# Designing a minibinder for the copper chaperone PCu(A)C

The target is the copper chaperone PCu(A)C from Pseudomonas.

Target sequence: MRILLSLVAALLLTPYAMAHEYEMGQLHIDHPWSRATPPGVPTGAVYFVVHNHGKQADRLLSADSPVAASAELHTTINKDGMMGMRHMEQGAEIVSGAELRLEPQGNHLMLVGLKQPLVAGQRFPLTLHFEKAGNIEVQVAVQDDAPDAHEHHHQH

Starting binder, 86 residues: DDDFEELIELLREAARYADEIDRRNYEALVRSLRDPRGLRRFLRWFRANRMQFMYGLRRIMREAGLDAERFARRFMRVMRRLLREQ

The target's site combines a face of strands, including Met85 and Met110, with a proline-rich loop (Ala36 to Pro42) and a second loop around Leu114. The binder meets it with helices 2 and 3.

All structures and binding outcomes here are computed, and none has been measured. Each mutant is built from, and compared with, the best design so far: the incumbent.

## W45M

Q: Is W45M a help, a hindrance, or neither?

A: A predicted hindrance. Trp45, on binder helix 3, rests against target Pro38 and Val41. Methionine trades Val41 for Pro39, and the pose shifts, suggesting that the broad ring helps seat the binder.

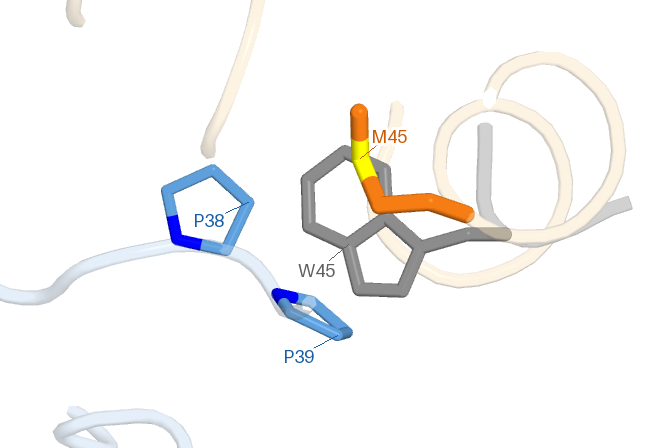
W45M near target Pro38 and Pro39, with the old binder laid onto the new pose: old side chain gray, new orange, target residues blue. In every panel, a dashed line is a polar contact in that particular model; a bond that most other predictions lack is treated as absent in the text.

## D22P, N25W, R41N, Y55F

Q: How do these substitutions change engagement with the target?

A: Predicted engagement weakens sharply, and no reliable pose emerges. Previously, binder Asn25 and Arg41 hydrogen-bond to the backbone of target Leu114 and Thr37, respectively. Losing those bonds could matter, as could a proline in helix 2, but no cause is isolated.

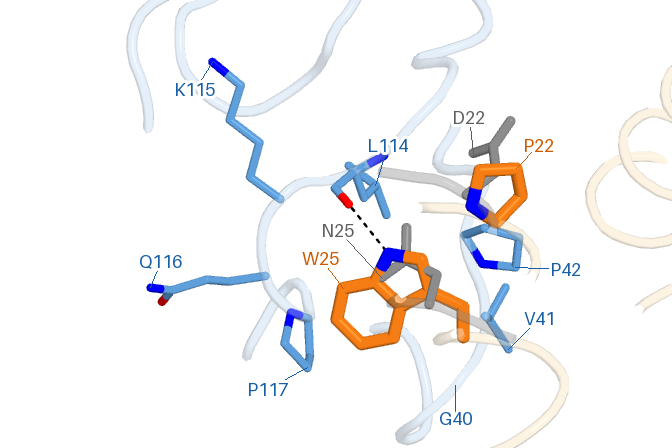
N25W and D22P, with target Gly40 to Pro42 and Leu114 to Pro117.

## G38Q

Q: Would one expect G38Q to bind less well than the incumbent?

A: No, much better binding is expected, and it becomes the incumbent. Binder Gly38 has no lasting contact, and glutamine only grazes target Pro39, too little to explain the gain. Replacing flexible glycine may steady helix 3.

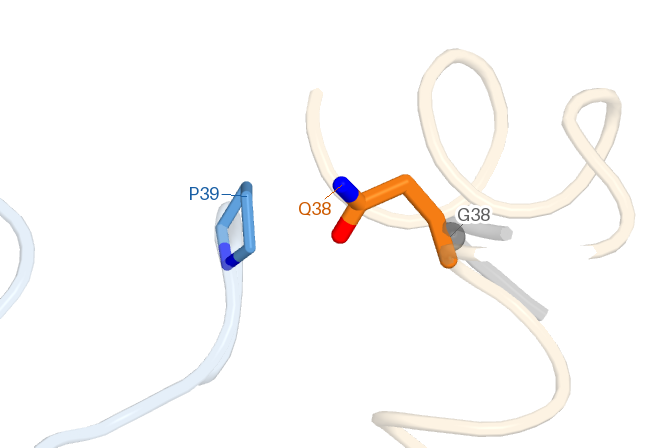
G38Q beside target Pro39.

## I8R, I21Q, Y26L, N49E

Q: With this set, is binding tighter, looser, or the same?

A: Tighter, by prediction, so all four carry forward. Binder Asn49 only brushes target Arg35, whereas glutamate forms a salt bridge with it and hydrogen-bonds to target Tyr47. Binder Gln21 keeps isoleucine's contact with target Gly113, reaches Lys115 and bonds to Leu114's backbone. Binder position 26 stays against target Pro42, and position 8 remains off the interface. The new polar pairings plausibly help, though credit is shared.

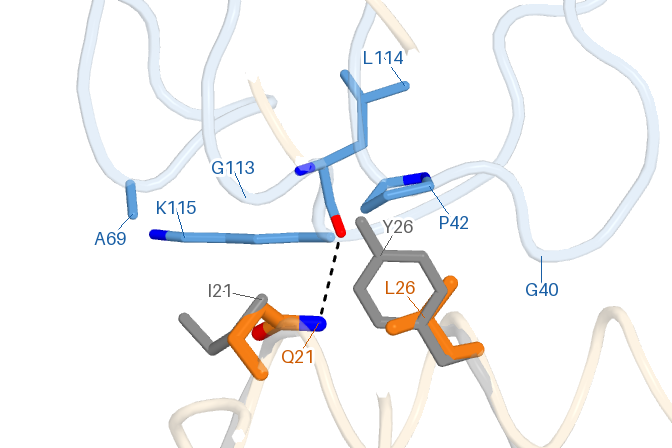
I21Q and Y26L, with target Pro42 and Gly113 to Lys115.

## A48Q, E49W, M51W, R59N

Q: Does this combination impair binding?

A: Yes, severely, in the prediction. Binder positions 49 and 59 lose their salt bridges to target Arg35 and Glu72, and position 48 leaves Arg35. Binder Trp51 shifts toward target His108 and Met110. The added bulk apparently cannot replace paired charges.

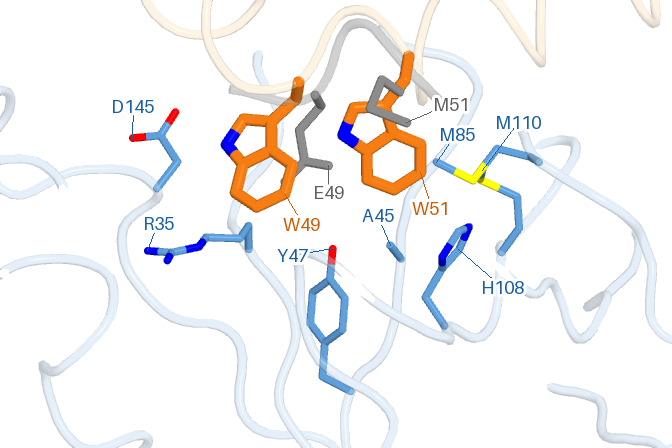
M51W and E49W among target Arg35, Tyr47, Met85, His108 and Met110.

## A48E

Q: How does A48E rate for binding?

A: Most likely neutral, as modelled, and it is not kept. Binder Ala48 already touches target Arg35, and glutamate adds a salt bridge. With binder Glu49 paired there, a second acid may be redundant.

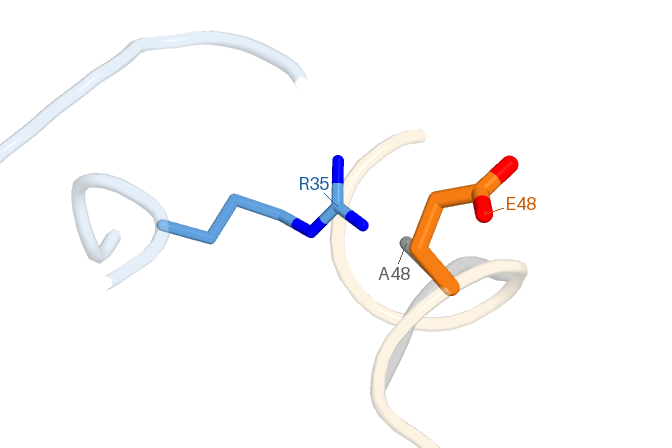
A48E beside target Arg35.

## Q52I

Q: What is the verdict on Q52I: help, hindrance, or neither?

A: Neither, by prediction, so the incumbent stands. Binder Gln52 touches target Met85 and His108; isoleucine also reaches Thr43, Gly44, Ala45 and Met110. A nonpolar group suits these surroundings, but binder Leu29 loses target Val41, perhaps offsetting any benefit.

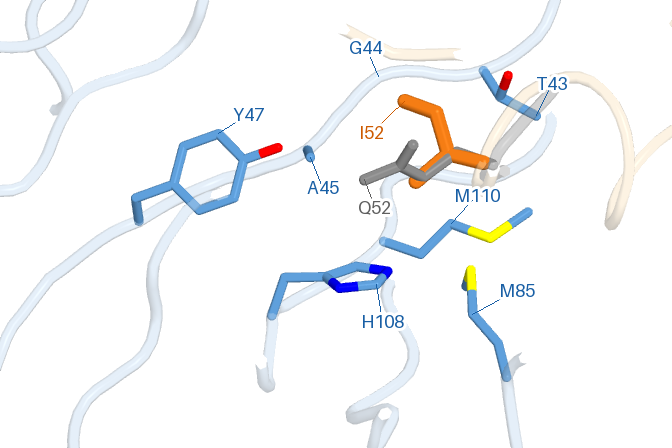
Q52I among target Thr43 to Ala45, Met85, His108 and Met110.

## Q21E, S32G, F42M, Y55F

Q: What do these substitutions do to engagement?

A: They are predicted to weaken it. Binder position 21 loses its bond to target Leu114, position 32 lets go of target Pro39, and position 42 now only skims target Pro38 and Val41. Binder Phe55 retains tyrosine's contacts with target His74, Met85 and Met110. A looser hold on the proline-rich loop is one plausible cause.

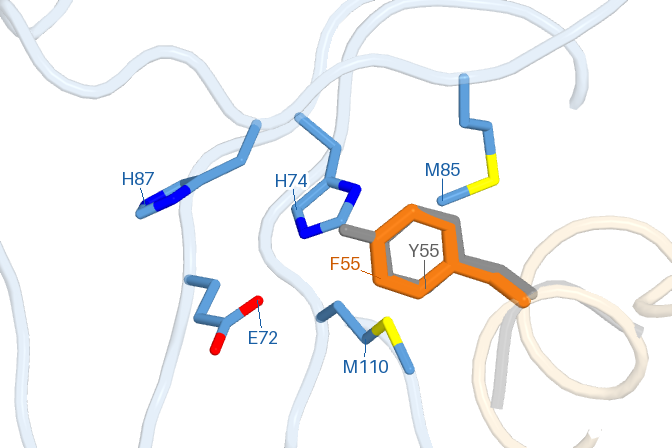
Y55F with target Glu72, His74, Met85 and Met110.

## E13L, Q52I, G56L, L57F

Q: Should one anticipate weaker binding from this mutant?

A: No, better binding is anticipated, and it becomes the incumbent. Binder Gly56 scarcely reaches target Met110, whereas leucine settles against Pro42 and Thr43. Binder Ile52 repeats its broad packing, while positions 13 and 57 make no lasting target contact. Since Q52I alone was neutral, Leu56 may supply the gain by filling space, though effects within the binder remain possible.

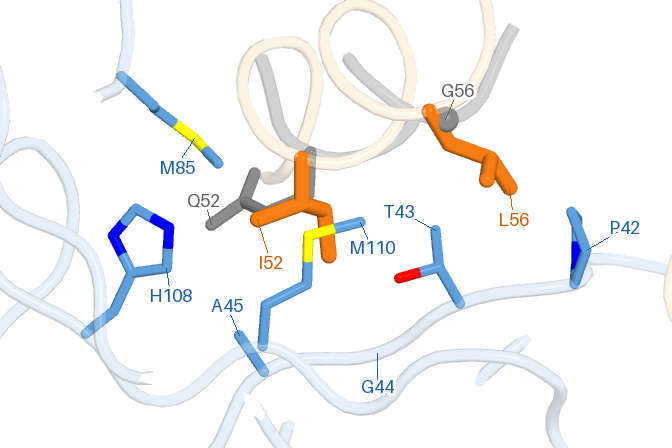
Q52I and G56L, with target Pro42 to Ala45, Met85 and Met110.

## R44Y

Q: Does R44Y make binding tighter, looser, or the same?

A: About the same, as computed, and arginine stays. Binder position 44 exchanges a salt bridge with target Asp145 for packing against Pro147. The bridge appears replaceable.

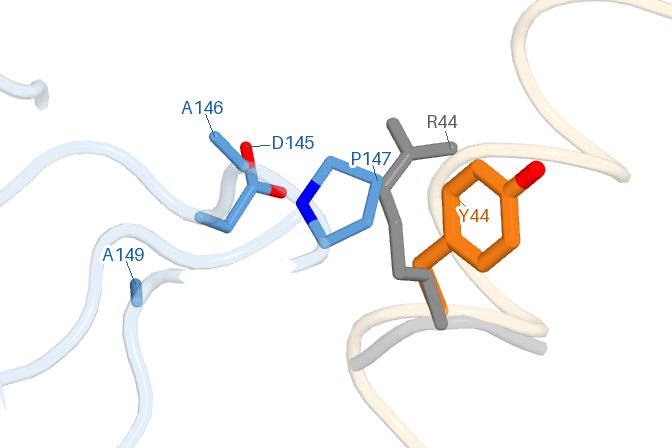
R44Y near target Asp145 and Pro147.

## Q21M, N25D, R37M, L56A

Q: Is binding impaired by this set?

A: Yes, according to the prediction. Binder positions 21 and 25 both lose their hydrogen bonds to target Leu114's backbone; neither new side chain can normally donate one. Binder Ala56 gives up target Pro42 and Thr43, and position 37 stays out of contact. Lost bonding or lost packing could be responsible.

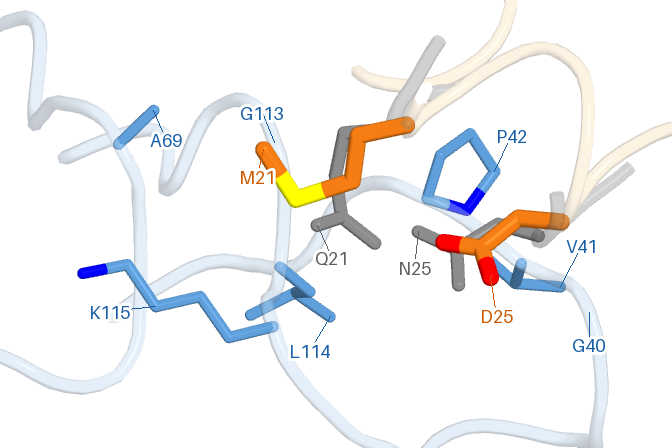
N25D and Q21M, with target Gly40 to Pro42 and Gly113 to Lys115.

## N25D, S32V, R37Q, Y55Q

Q: How does this combination rate for binding?

A: Most likely harmful, as modelled. Binder Asp25 again lacks the bond to target Leu114, and binder Gln21 loses its packing on that loop. Binder Gln55 keeps tyrosine's neighbours without offering them a ring, while contacts at 32 and 37 hardly change. Suspicion falls on positions 25 and 55.

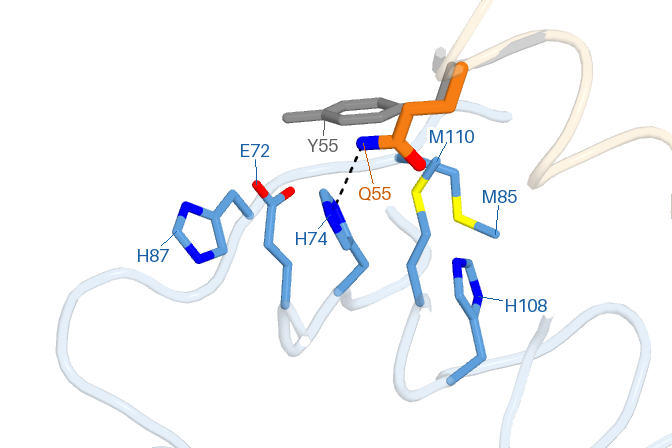
Y55Q among target His74, Met85 and Met110.

## R37Q

Q: Does R37Q alone help, hinder, or do neither?

A: Neither, by prediction, and it is set aside. Neither side chain holds a target contact, so this substitution probably did not drive the preceding loss.

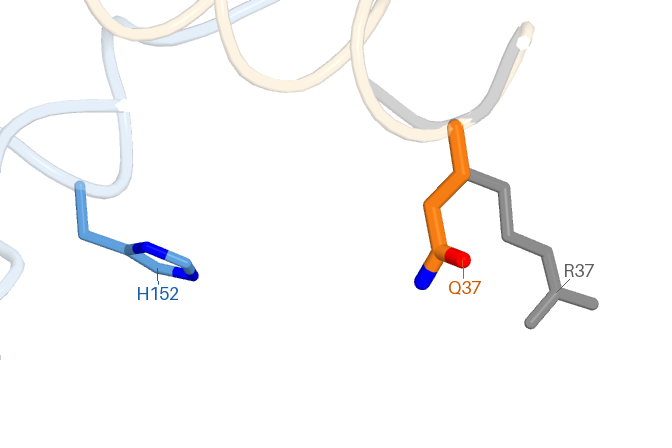
R37Q with target His152.

## A48E, on the current incumbent

Q: How does A48E change engagement now?

A: Predicted engagement is essentially unchanged, so alanine stays. Glutamate again pairs with target Arg35, and its backbone bonds to target Gln105. Extra polar contacts need not bring a gain.

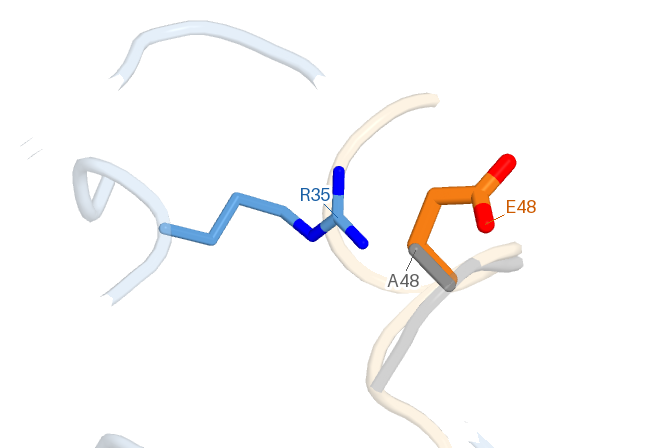
A48E next to target Arg35.

## Q21W, S32W, R37Q, F53S

Q: Would one expect this mutant to bind less well?

A: Yes, weaker binding is expected. Binder Trp21 loses the bond to target Leu114, and binder Ser53 gives up phenylalanine's packing on target Pro42. Binder Trp32 leans more fully on target Pro39, while position 37 remains uninvolved. Removing a ring from a proline surface may be costly.

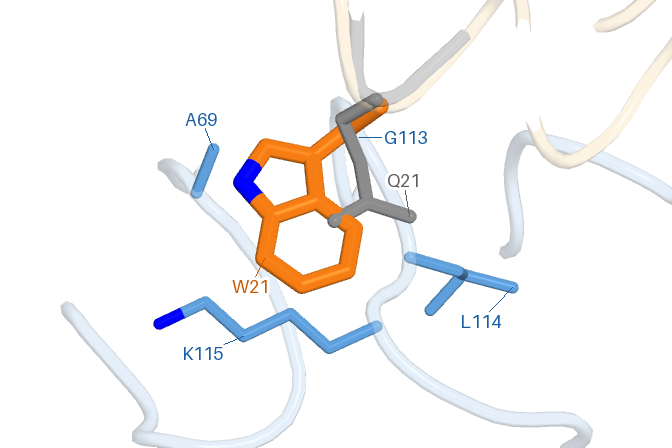
Q21W with target Gly113 to Lys115.

## M51F

Q: With M51F, is binding tighter, looser, or the same?

A: Much the same, as computed, and methionine stays. Binder position 51 keeps target Met85 and swaps Thr76 for Met83 and Gln105. Either nonpolar side chain seems to fit.

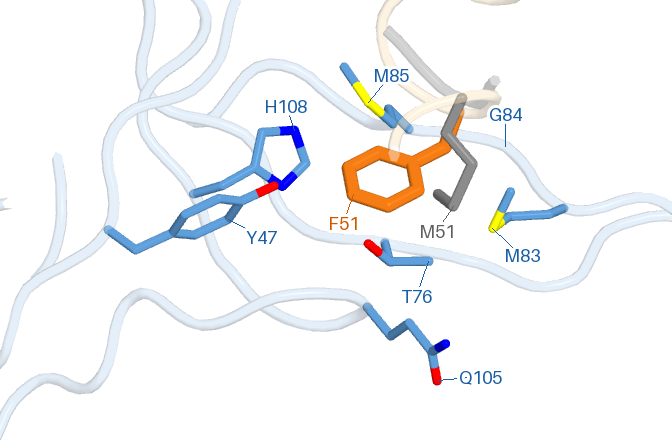
M51F among target Thr76, Met83, Met85 and Gln105.

## Q21W

Q: Does Q21W alone impair binding?

A: No, predicted binding is about level, and the incumbent stands. Tryptophan still contacts target Gly113 and Lys115 but loses glutamine's bond to Leu114, which therefore looks dispensable. This points to S32W or F53S in the earlier combination.

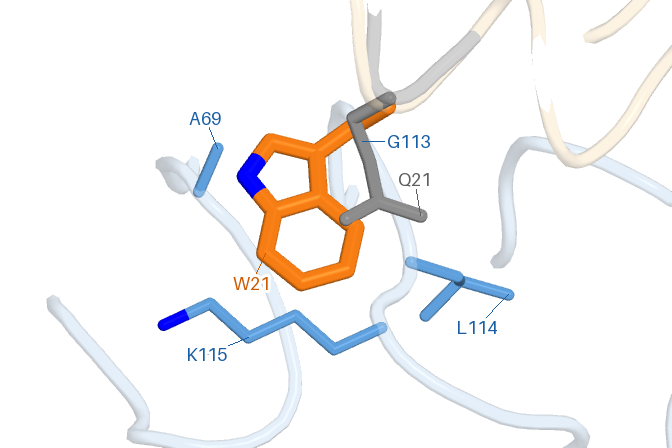
Q21W beside target Gly113, Leu114 and Lys115.

## The resulting design

The best design carries I8R, E13L, I21Q, Y26L, G38Q, N49E, Q52I, G56L and L57F. It is predicted to bind far better than the start, with a confidently modelled interface.

Final sequence: DDDFEELRELLRLAARYADEQDRRNLEALVRSLRDPRQLRRFLRWFRAERMIFMYLFRRIMREAGLDAERFARRFMRVMRRLLREQ

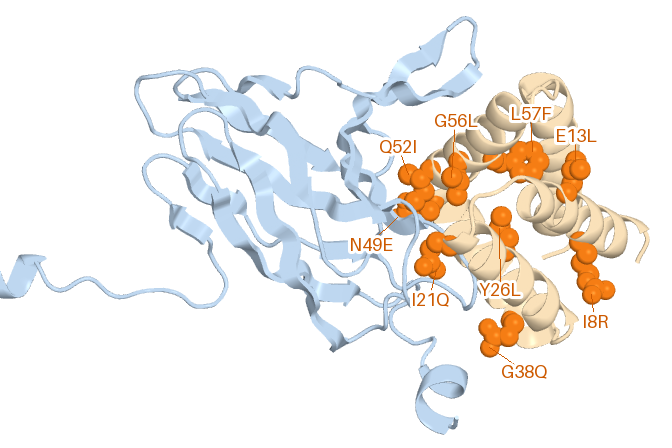
The final complex, with the target pale blue, the binder pale orange and side chains that differ from the start as orange spheres.

## What this target wants

The predictions favor large nonpolar side chains along the target's proline-rich loop: binder Trp45 and Phe42 at its Pro38–Val41 stretch, and Phe53 and Leu56 at its Pro42. On the strand face, they favor binder Ile52 and Tyr55 against target Met85 and Met110, with methionine or phenylalanine at 51.

The favored polar partners are binder Glu49 for target Arg35 and Tyr47, binder Arg59 for target Glu72, and binder Asn25 and Arg41 for the loop backbones. Binder position 38 strongly prefers glutamine to glycine, while 21, 37, 44 and 48 tolerate the single substitutions tried.

The predictions discourage replacing binder Trp45 with methionine. They also caution against shrinking the other loop-facing side chains, removing the hydrogen-bond donor at 25, or giving up the salt bridges at 49 and 59, though that evidence comes only from combined substitutions.